# Nanobody mutations against rice phosphopantothenate--cysteine ligase 2

The target is phosphopantothenate--cysteine ligase 2 from Oryza sativa subsp. japonica.

Target sequence: MAADPTTGGGEAESFFRAAPPLRDQDRVAGDLADFVARHSGSGGGGRLAGVVCVTSGGTTVPLEQRCVRYIDNFSSGQRGAASTEYFLKAGYAVIFIYRRGSKQPYCRFLPEDSFLDLFELGEESDIQVPESHAAVVKTAIRNYRKAIDEGLLLKLPFTTIFEYLQLLQMVGTAMNCLGRQGMFYLAAAVSDFYVPWESMAKHKIESASGPLNMQLNQVPKMLFILRKQWAPSAFCVSFKLETDPDILLQKAEAALRKYGMNVVVANELANYKDVVVMVTSNGRTTVRRPSKEDDVEEQLIDLLVEMHSEHIMQLNQDVHKLT

Starting nanobody, numbered sequentially: EVQLVESGGGVVQPGGSLRLSCAASGFTFDTYALYWYRQAAGIERELIASIYRGGSTNYVDSVKGRFTISRDNSENTMYLQMNSLRAEDTGLYYCATPYWLSGKYEDYWGQGTLVTVSS

Modelled complex:
């Protein structure tokens, strides 16, 4: 059977067929089906602003099937976690695909290496939160519990590129029924290359063999597959990160056209917390946080929500004009 | 092969009760939400009750308080207890589940069981 040279679909199907099974796949599939049904026209109320899939953190590329060593595409997950909080505030339901150990919504203030500093023992060995942290912790708990208890936040963890892409396929396919009400906010740092799973099964890497030589395959063009096959009507936002500002915006505009994105958010590595540029077919919009105490994501999400609302209404306006 | 088989339908007088069953096979029953739909003659199927994998439930207003959905994961069976039946409850009752197969979610349906409420 010859591969189709004009699409990434054959490469994607081969990737998934050969990938290791997703841990807890049936449980993940059930949770996802419940979530989407709850927020779609077939199973729920229509009060939501939309449903967004946020991807966050960075993927790993295992070098062995019993993964002791891997290549890490590091991201703290700050962008995805903060953005999820603002999407929830805007009335979205959020599917949060995240790297295990990355920053989490409502938990961005947590000390990385000193988690126990948030707690102390009180009288009778009661666990307490020191007064210096009490207000922040109470607010985080209220917001998190509301999101979970109202069924507005679904968290799906990954570590490897295989898990990430398997989850993205499941979510993209499940969200297709939402049409224009679906959004993808693809902030994860996704590996461009991987070691094929079956190639890893043949040999354990031995240090005594001299220099390590590895062949890495390109990860299939999943943004293209998402836009073309899994959720063609969804509003899609991707990210472009560069160290060279002179070419950043040109590359962002190229990515917009190549993958059919609705928005490409352009970032410089040096200042990505302070400023981003939203690139659309209508031009460029610079978003800058007012101070270091603010999140750039607040205004970014406000603008994306407005653009997504117009995306949804565009179909209704087109139907009205034709009548 | 995913299969859903409804049973327990029949003829009952207004104010009466019926208990419907949905026997499931061919999938991991306890990981998926399950639904009851109702279809009166000439009308589109209407979702009337849902039970999610965590056990929470949801009902449309017209059946709330009268119908109770439940599941027995050990027997792979979902139930609908219908009390205080009215003539407008007459219809074909279907169980359904969305299921992940071959890279997509598919809605799977039973063949339905007929409930007739008549005096």
């Amino acid at each position: 059977m010859a591969a189709d040279p004009t699409t990434g679909g054959g490469e994607a199907e081969s990737f998934f067929r050969a990938a290791p099974p997703l841990r807890d796949q049936d449980r993940v599939a059930g949770d996802l089906a419940d979530f989407v049904a709850r927020h779609s026209g077939s199973g729920g109320g229509g009060r939501l602003a939309g449903v967004v899939c946020v991807t966050s953190g960075g993927t790993t590329v295992p070098l062995e099937q019993r993964c002791v060593r891997y290549i890490d595409n590091f991201s703290s997950g700050q962008r995805g976690a903060a953005s999820t909080e603002y999407f929830l505030k805007a009335g979205y339901a959020v599917i949060f695909i995240y790297r295990r150990g990355s920053k989490q919504p409502y938990c961005r203030f947590l000390p990385e290496d000193s988690f126990l500093d948030l707690f102390e023992l009180g009288e009778e060995s009661d666990i307490q939160v020191p007064e210096s942290h009490a207000a922040v912790v109470k607010t985080a708990i209220r917001n998190y519990r509301k999101a979970i208890d109202e069924g507005l936040l679904l968290k799906l963890p990954f570590t490897t590129i295989f898990e990430y892409l398997q989850l993205l396929q499941m979510v993209g396919t499940a969200m297709n029924c939402l049409g224009r009400q679906g959004m993808f906010y693809l902030a994860a740092a996704v590996s461009d290359f991987y070691v094929p799973w079956e190639s890893m099964a043949k040999h354990k890497i031995e240090s005594a063999s001299g220099p390590l030589n590895m062949q890495l395959n390109q990860v299939p063009k999943m943004l293209f597959i998402l836009r073309k096959q899994w959720a063609p009507s969804a509003f899609c936002v991707s990210f472009k990160l560069e160290t060279d500002p002179d070419i950043l915006l040109q590359k962002a505009e190229a990515a917009l056209r190549k993958y059919g994105m609705n928005v490409v958010v352009a970032n410089e590595l040096a200042n990505y917390k302070d400023v981003v540029v939203m690139v659309t077919s209508n031009g460029r919009t610079t978003v800058r946080r007012p101070s270091k105490e603010d999140d750039v994501e607040e205004q970014l999400i406000d603008l994306l929500v407005e653009m997504h609302s117009e995306h949804i209404m565009q179909l209704n306006q087109d139907v009205h004009k034709l009548t | 092969e995913v299969q859903l088989v409804e049973s327990g339908g029949g003829v009952v007088q207004p104010g009466g009760s019926l208990r419907l069953s949905c026997a499931a096979s061919g999938f991991t029953f306890d990981t998926y939400a399950l639904y009851w739909y109702r279809q009166a003659a000439g009308i589109e199927r209407e979702l009337i009750a849902s039970i999610y994998r965590g056990g929470s439930t949801n009902y449309v207003d017209s059946v709330k308080g009268r119908f109770t959905i439940s599941r027995d994961n050990s027997e792979n069976t979902m139930y609908l207890q219908m009390n205080s039946l009215r003539a407008e409850d007459t219809g074909l009752y279907y169980c359904a589940t969305p299921y992940w197969l071959s890279g997509k979610y598919e809605d799977y349906w039973g063949q339905g069981t007929l409930v007739t409420v008549s005096s």

All structures and changes in binding described here come from computation, not experiment.

## 1. D30S/S56Y/E106T

This mutant alters binder D30 in CDR1, S56 in CDR2 and E106 in CDR3. Their original contacts are unknown, because the starting nanobody cannot be placed reliably on the target. Computed binding stays just as poor. Removing two negative charges and adding an aromatic ring yields no dependable pose, so the start remains the working design.

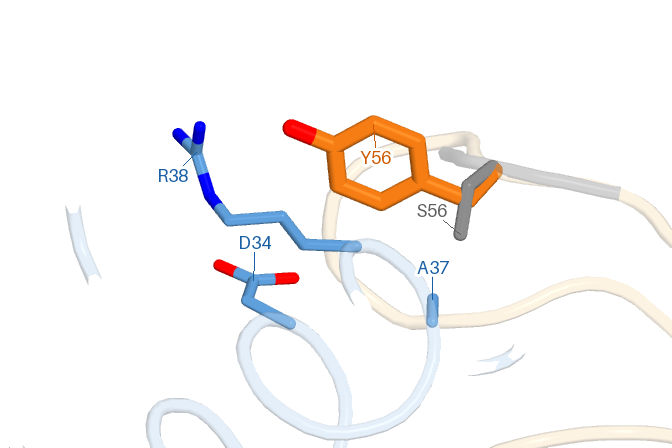
Binder S56Y near target D34, A37 and R38, with the old binder overlaid on the new pose (old side chain gray, new one orange, target residues blue). Dashes in these pictures mark polar contacts in a single prediction; the description keeps to bonds found in a majority of the models.

## 2. D30S/S102R

Here D30S is paired with an arginine in place of binder S102, a CDR3 residue that also has no assignable contacts. The predicted effect is neutral. The nanobody's position remains uncertain, suggesting that this shift toward positive charge is not enough to anchor it.

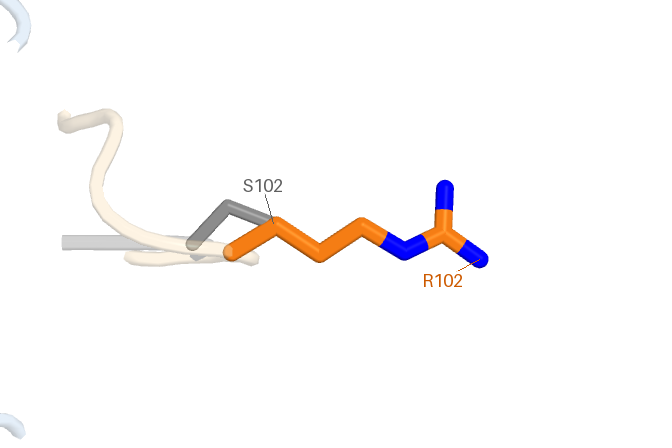
Binder S102R, with the old binder overlaid on the new pose and no target residue near enough to draw.

## 3. D30S/E106T

Two acidic binder residues, neither with a known partner, become small hydroxyl-bearing ones. The modelled interface is no better or worse. With or without S56Y, this pair leaves the binding site unresolved, and the working design is unchanged.

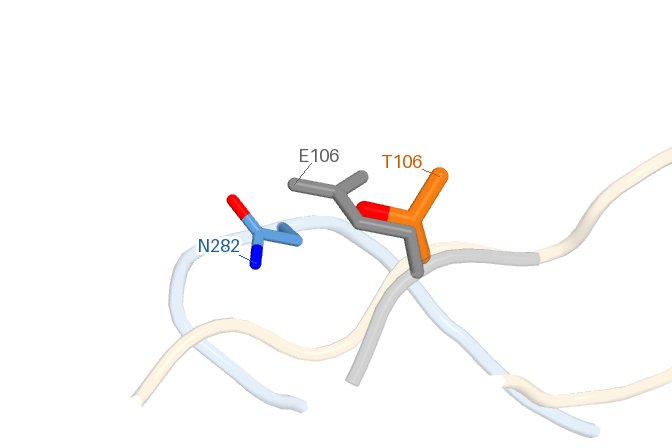
Binder E106T near target N282, with the old binder superimposed on the new pose.

## 4. D30S/Y105W

D30S now accompanies a larger ring at binder Y105 in CDR3, whose contacts are likewise undefined. Computed binding goes up, and this mutant becomes the working design.

A credible pose emerges. Binder W105 nestles among target A29, L32, A33, M170, T173 and A174, and hydrogen-bonds to T173 and the M170 backbone. The broad indole probably suits this mostly nonpolar patch between two helical segments. Binder S30 makes no lasting contact, though an indirect contribution cannot be excluded.

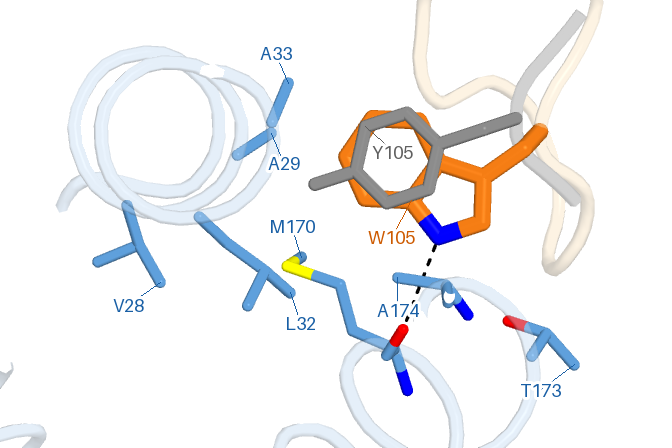
Binder Y105W among target V28, A29, L32, A33, M170, T173 and A174.

## 5. G54S/W105Y

Binder G54, a CDR2 residue with no consistent partner, becomes serine, while W105, which fills the nonpolar patch, returns to tyrosine. The predicted effect is negative, and neither mutation is kept.

The pose becomes unreliable again. The smaller ring may cover the patch less well, and losing glycine may restrict CDR2, but this mutant cannot separate the two effects.

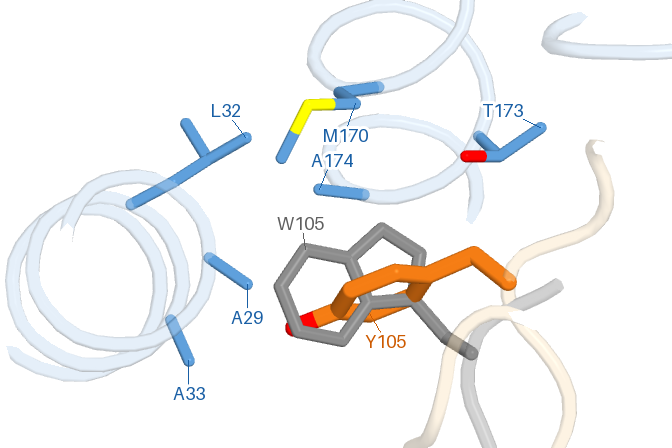
Binder W105Y beside target A29, L32, A33, M170, T173 and A174.

## 6. R53W

Tryptophan replaces binder R53 in CDR2, which forms a salt bridge with target D31 and uses its backbone to hydrogen-bond to target D34. The modelled interface deteriorates, so the working design retains arginine.

No trustworthy pose remains. A bulky neutral ring cannot replace the salt bridge, and this acidic stretch of helix likely favors a positive side chain.

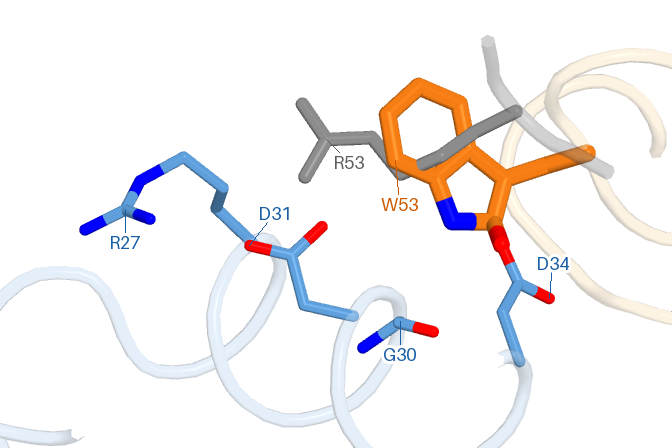
Binder R53W near target R27, G30, D31 and D34.

## 7. S30D/T31R

In CDR1, binder S30, which has no stable contact, reverts to aspartate, and T31, which grazes target D26 and G30, becomes arginine. Computed binding goes down, and the pair is dropped.

The placement is too uncertain for contacts to explain the loss. Repulsion is conceivable for either new charge, since target D26 and R27 both lie nearby.

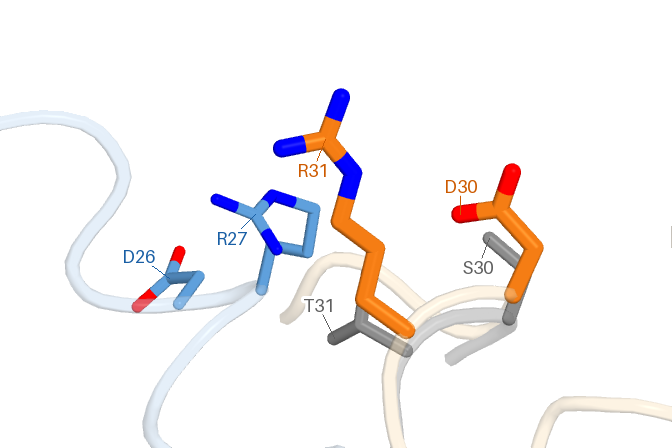
Binder S30D/T31R near target D26 and R27.

## 8. S56E/W105Y

Glutamate replaces binder S56, which hydrogen-bonds to target R38, and tyrosine replaces W105 on the nonpolar patch. Together they have a negative predicted effect, leaving the working design as it is.

The nanobody has no settled position. Glutamate could in principle pair with target R38, but any such gain appears insufficient alongside the loss of tryptophan.

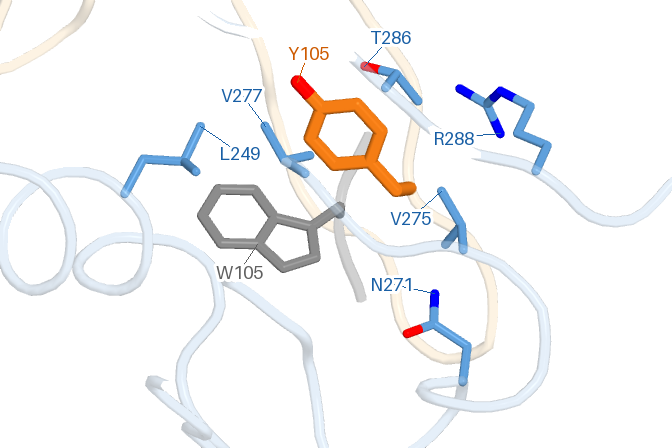
Binder W105Y near target L249, N271, V275, V277, T286 and R288, with the old binder overlaid on the new pose.

## 9. R53K/N58K

Two CDR2 residues become lysine: binder R53, the partner of target D31 and D34, and N58, which has no persistent contact. Computed binding goes up sharply, and both mutations join the working design.

Binder K53 preserves the salt bridge and backbone hydrogen bond, and also rests against target D34. K58 only brushes target A37 and R38. In CDR1, binder T28 gains hydrogen bonds to target D26, and T31 settles against target G30. Lysine may supply the charge at position 53 in a shape that lets the loops sit closer, although neither mutation is tested alone.

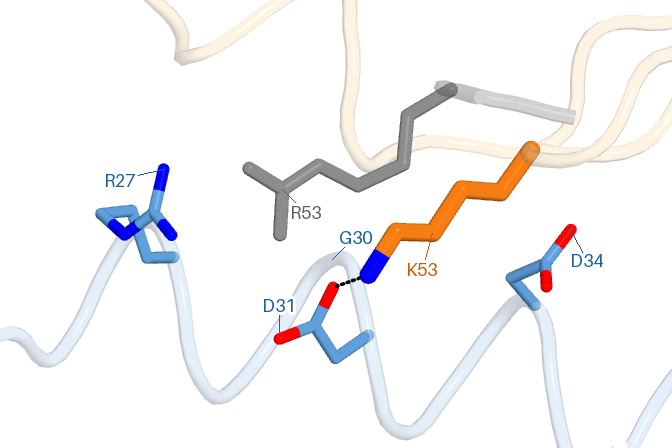
Binder R53K beside target R27, G30, D31 and D34.

## 10. K53R/K58N/W105F

This mutant reverts binder K53, paired with target D31, and K58, at the edge of target A37 and R38. It also puts phenylalanine in place of W105 on the nonpolar patch. The modelled interface deteriorates badly, and nothing is carried forward.

The defined pose is lost. Phenylalanine is smaller than tryptophan and its ring offers no hydrogen-bond donor, which probably adds to the cost of removing the lysines.

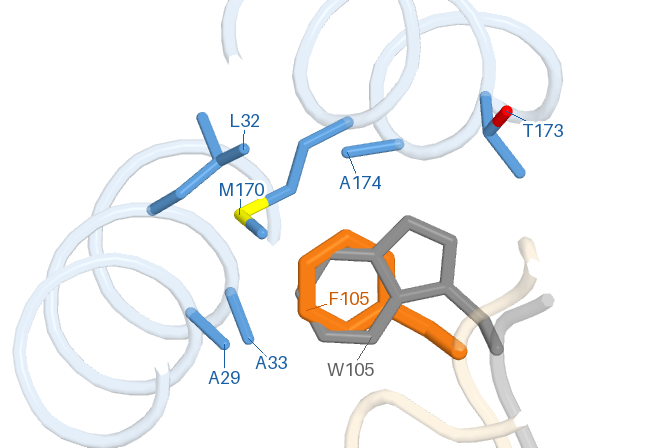
Binder W105F among target A29, L32, A33, M170, T173 and A174.

## 11. W105Y

The sole mutation is at binder W105, which spans the patch and hydrogen-bonds to target M170 and T173. The predicted effect is strongly negative, so tryptophan stays.

This substitution alone leaves the nanobody without a convincing placement. An aromatic ring is evidently not enough, and the indole's size and hydrogen-bonding geometry are the likely requirements.

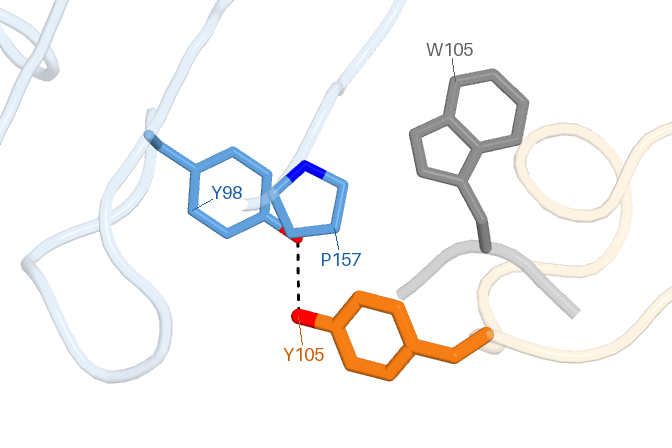
Binder W105Y near target Y98 and P157, with the old binder superimposed on the new pose.

## 12. T31R/W105Y

Binder T31, lying against target G30, becomes arginine, and W105 on the patch becomes tyrosine. Computed binding goes down steeply, and the working design stands.

This time the contacts can be read. Binder Y105 touches target L32, A33, T173 and A174 and hydrogen-bonds to the A29 backbone, but it loses contact with M170 and the hydrogen bond to T173. Binder R31 forms a salt bridge with target D31 while lying against G30 and the similarly charged R27.

Elsewhere, binder L47 and K58 reach target loop residues S42 and G43, respectively, while Y32 loses its hydrogen bond to the target D26 backbone and its packing against A29. Tyrosine can thus occupy the patch, but it seems to bridge the two helical segments less effectively.

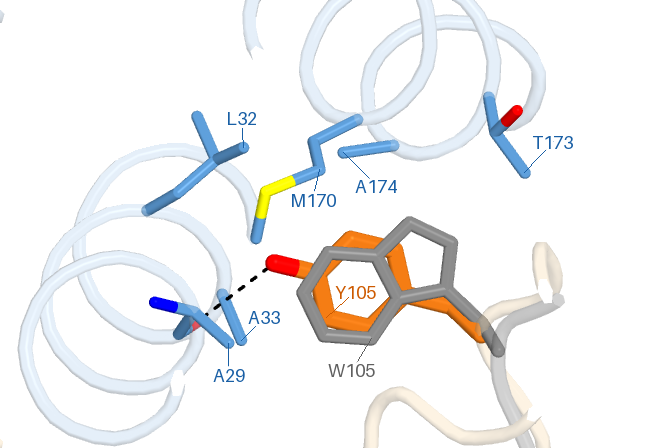
Binder W105Y with target A29, L32, A33, M170, T173 and A174.

## 13. T31R/Y52W

Arginine again replaces binder T31 beside target G30, while tryptophan replaces Y52, a CDR2 residue lying across target D34, A37 and R38. The modelled interface deteriorates, and the mutant is set aside.

Binder R31 makes the same contacts as in the previous mutant, and W52 keeps target D34 and R38 but loses A37. Binder Y32 and S56 gain hydrogen bonds to the target G30 backbone and R38, respectively, whereas W100 comes away from target A29. The lost nonpolar packing may outweigh the polar gains, though neither mutation can be blamed individually.

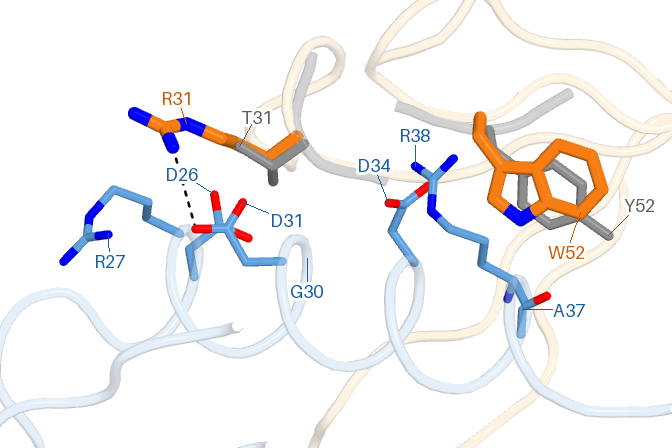
Binder T31R/Y52W along target D26, R27, G30, D31, D34, A37 and R38.

## 14. T31R/A33V

Both mutations fall in CDR1, where binder T31 touches target G30 and binder A33 touches target D34. The predicted effect is positive, and the working design takes on both.

Binder R31 again pairs with target D31 despite the nearby R27, and V33 reaches target A37 as well as D34. Binder S56 gains a hydrogen bond to target R38, and binder P98 now meets target A33. Valine plausibly fills a small gap against the helix. R31 makes the same contacts in two unfavorable mutants, so its own contribution remains unclear.

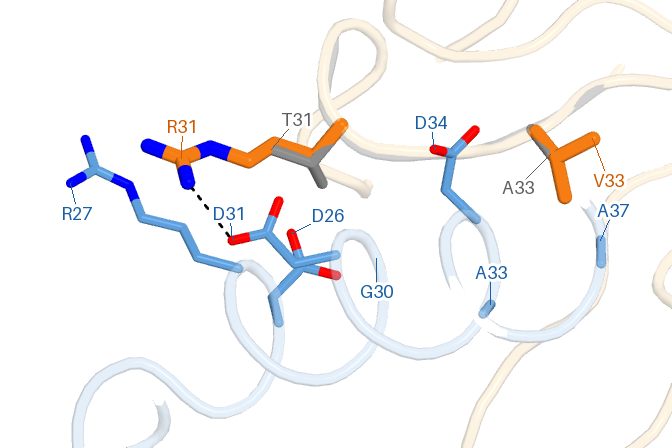
Binder T31R/A33V along target D26, R27, G30, D31, A33, D34 and A37.

## The resulting design

The best design overall carries D30S/T31R/A33V/R53K/N58K/Y105W. Its computed binding is far better than that of the start, and its interface is predicted with confidence.

Final sequence: EVQLVESGGGVVQPGGSLRLSCAASGFTFSRYVLYWYRQAAGIERELIASIYKGGSTKYVDSVKGRFTISRDNSENTMYLQMNSLRAEDTGLYYCATPYWLSGKWEDYWGQGTLVTVSS

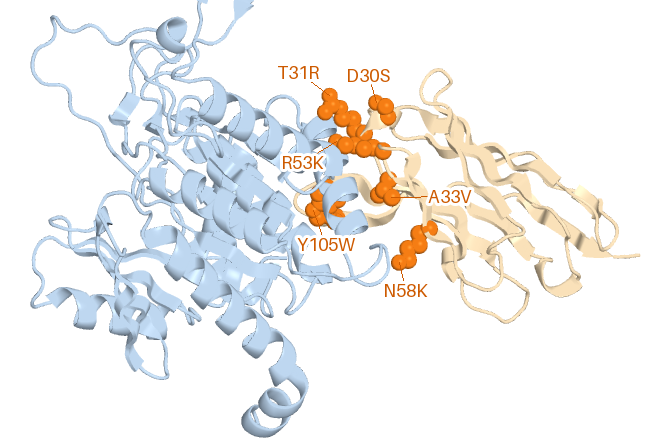
The whole final complex, with the target pale blue, the binder pale orange and side chains that differ from the start as orange spheres.

## What this target wants from a binder

The predictions favor a binder that follows the target helix from Q25 to R38 and reaches across to the helical surface around M170. The clearest preference is for tryptophan at binder position 105, combining nonpolar packing with hydrogen bonds to target M170 and T173. Binder P98 and W100 extend the packing, with W100 against target Q25, Q169 and M170.

Near target D31 and D34, the models favor a positive side chain at binder position 53, best as lysine together with K58. Binder R31 and V33 are favored as a pair, adding a salt bridge and compact nonpolar contact. Hydroxyl-bearing residues complete the interface: binder T28 and Y32 hydrogen-bond to target D26, S56 bonds to target R38, and Y52 covers target D34, A37 and R38.

The predictions argue most directly against tyrosine at binder position 105 and tryptophan at 53. W105F, Y52W, S30D, G54S and S56E appear only in unfavorable combinations, so the case for avoiding each is less certain.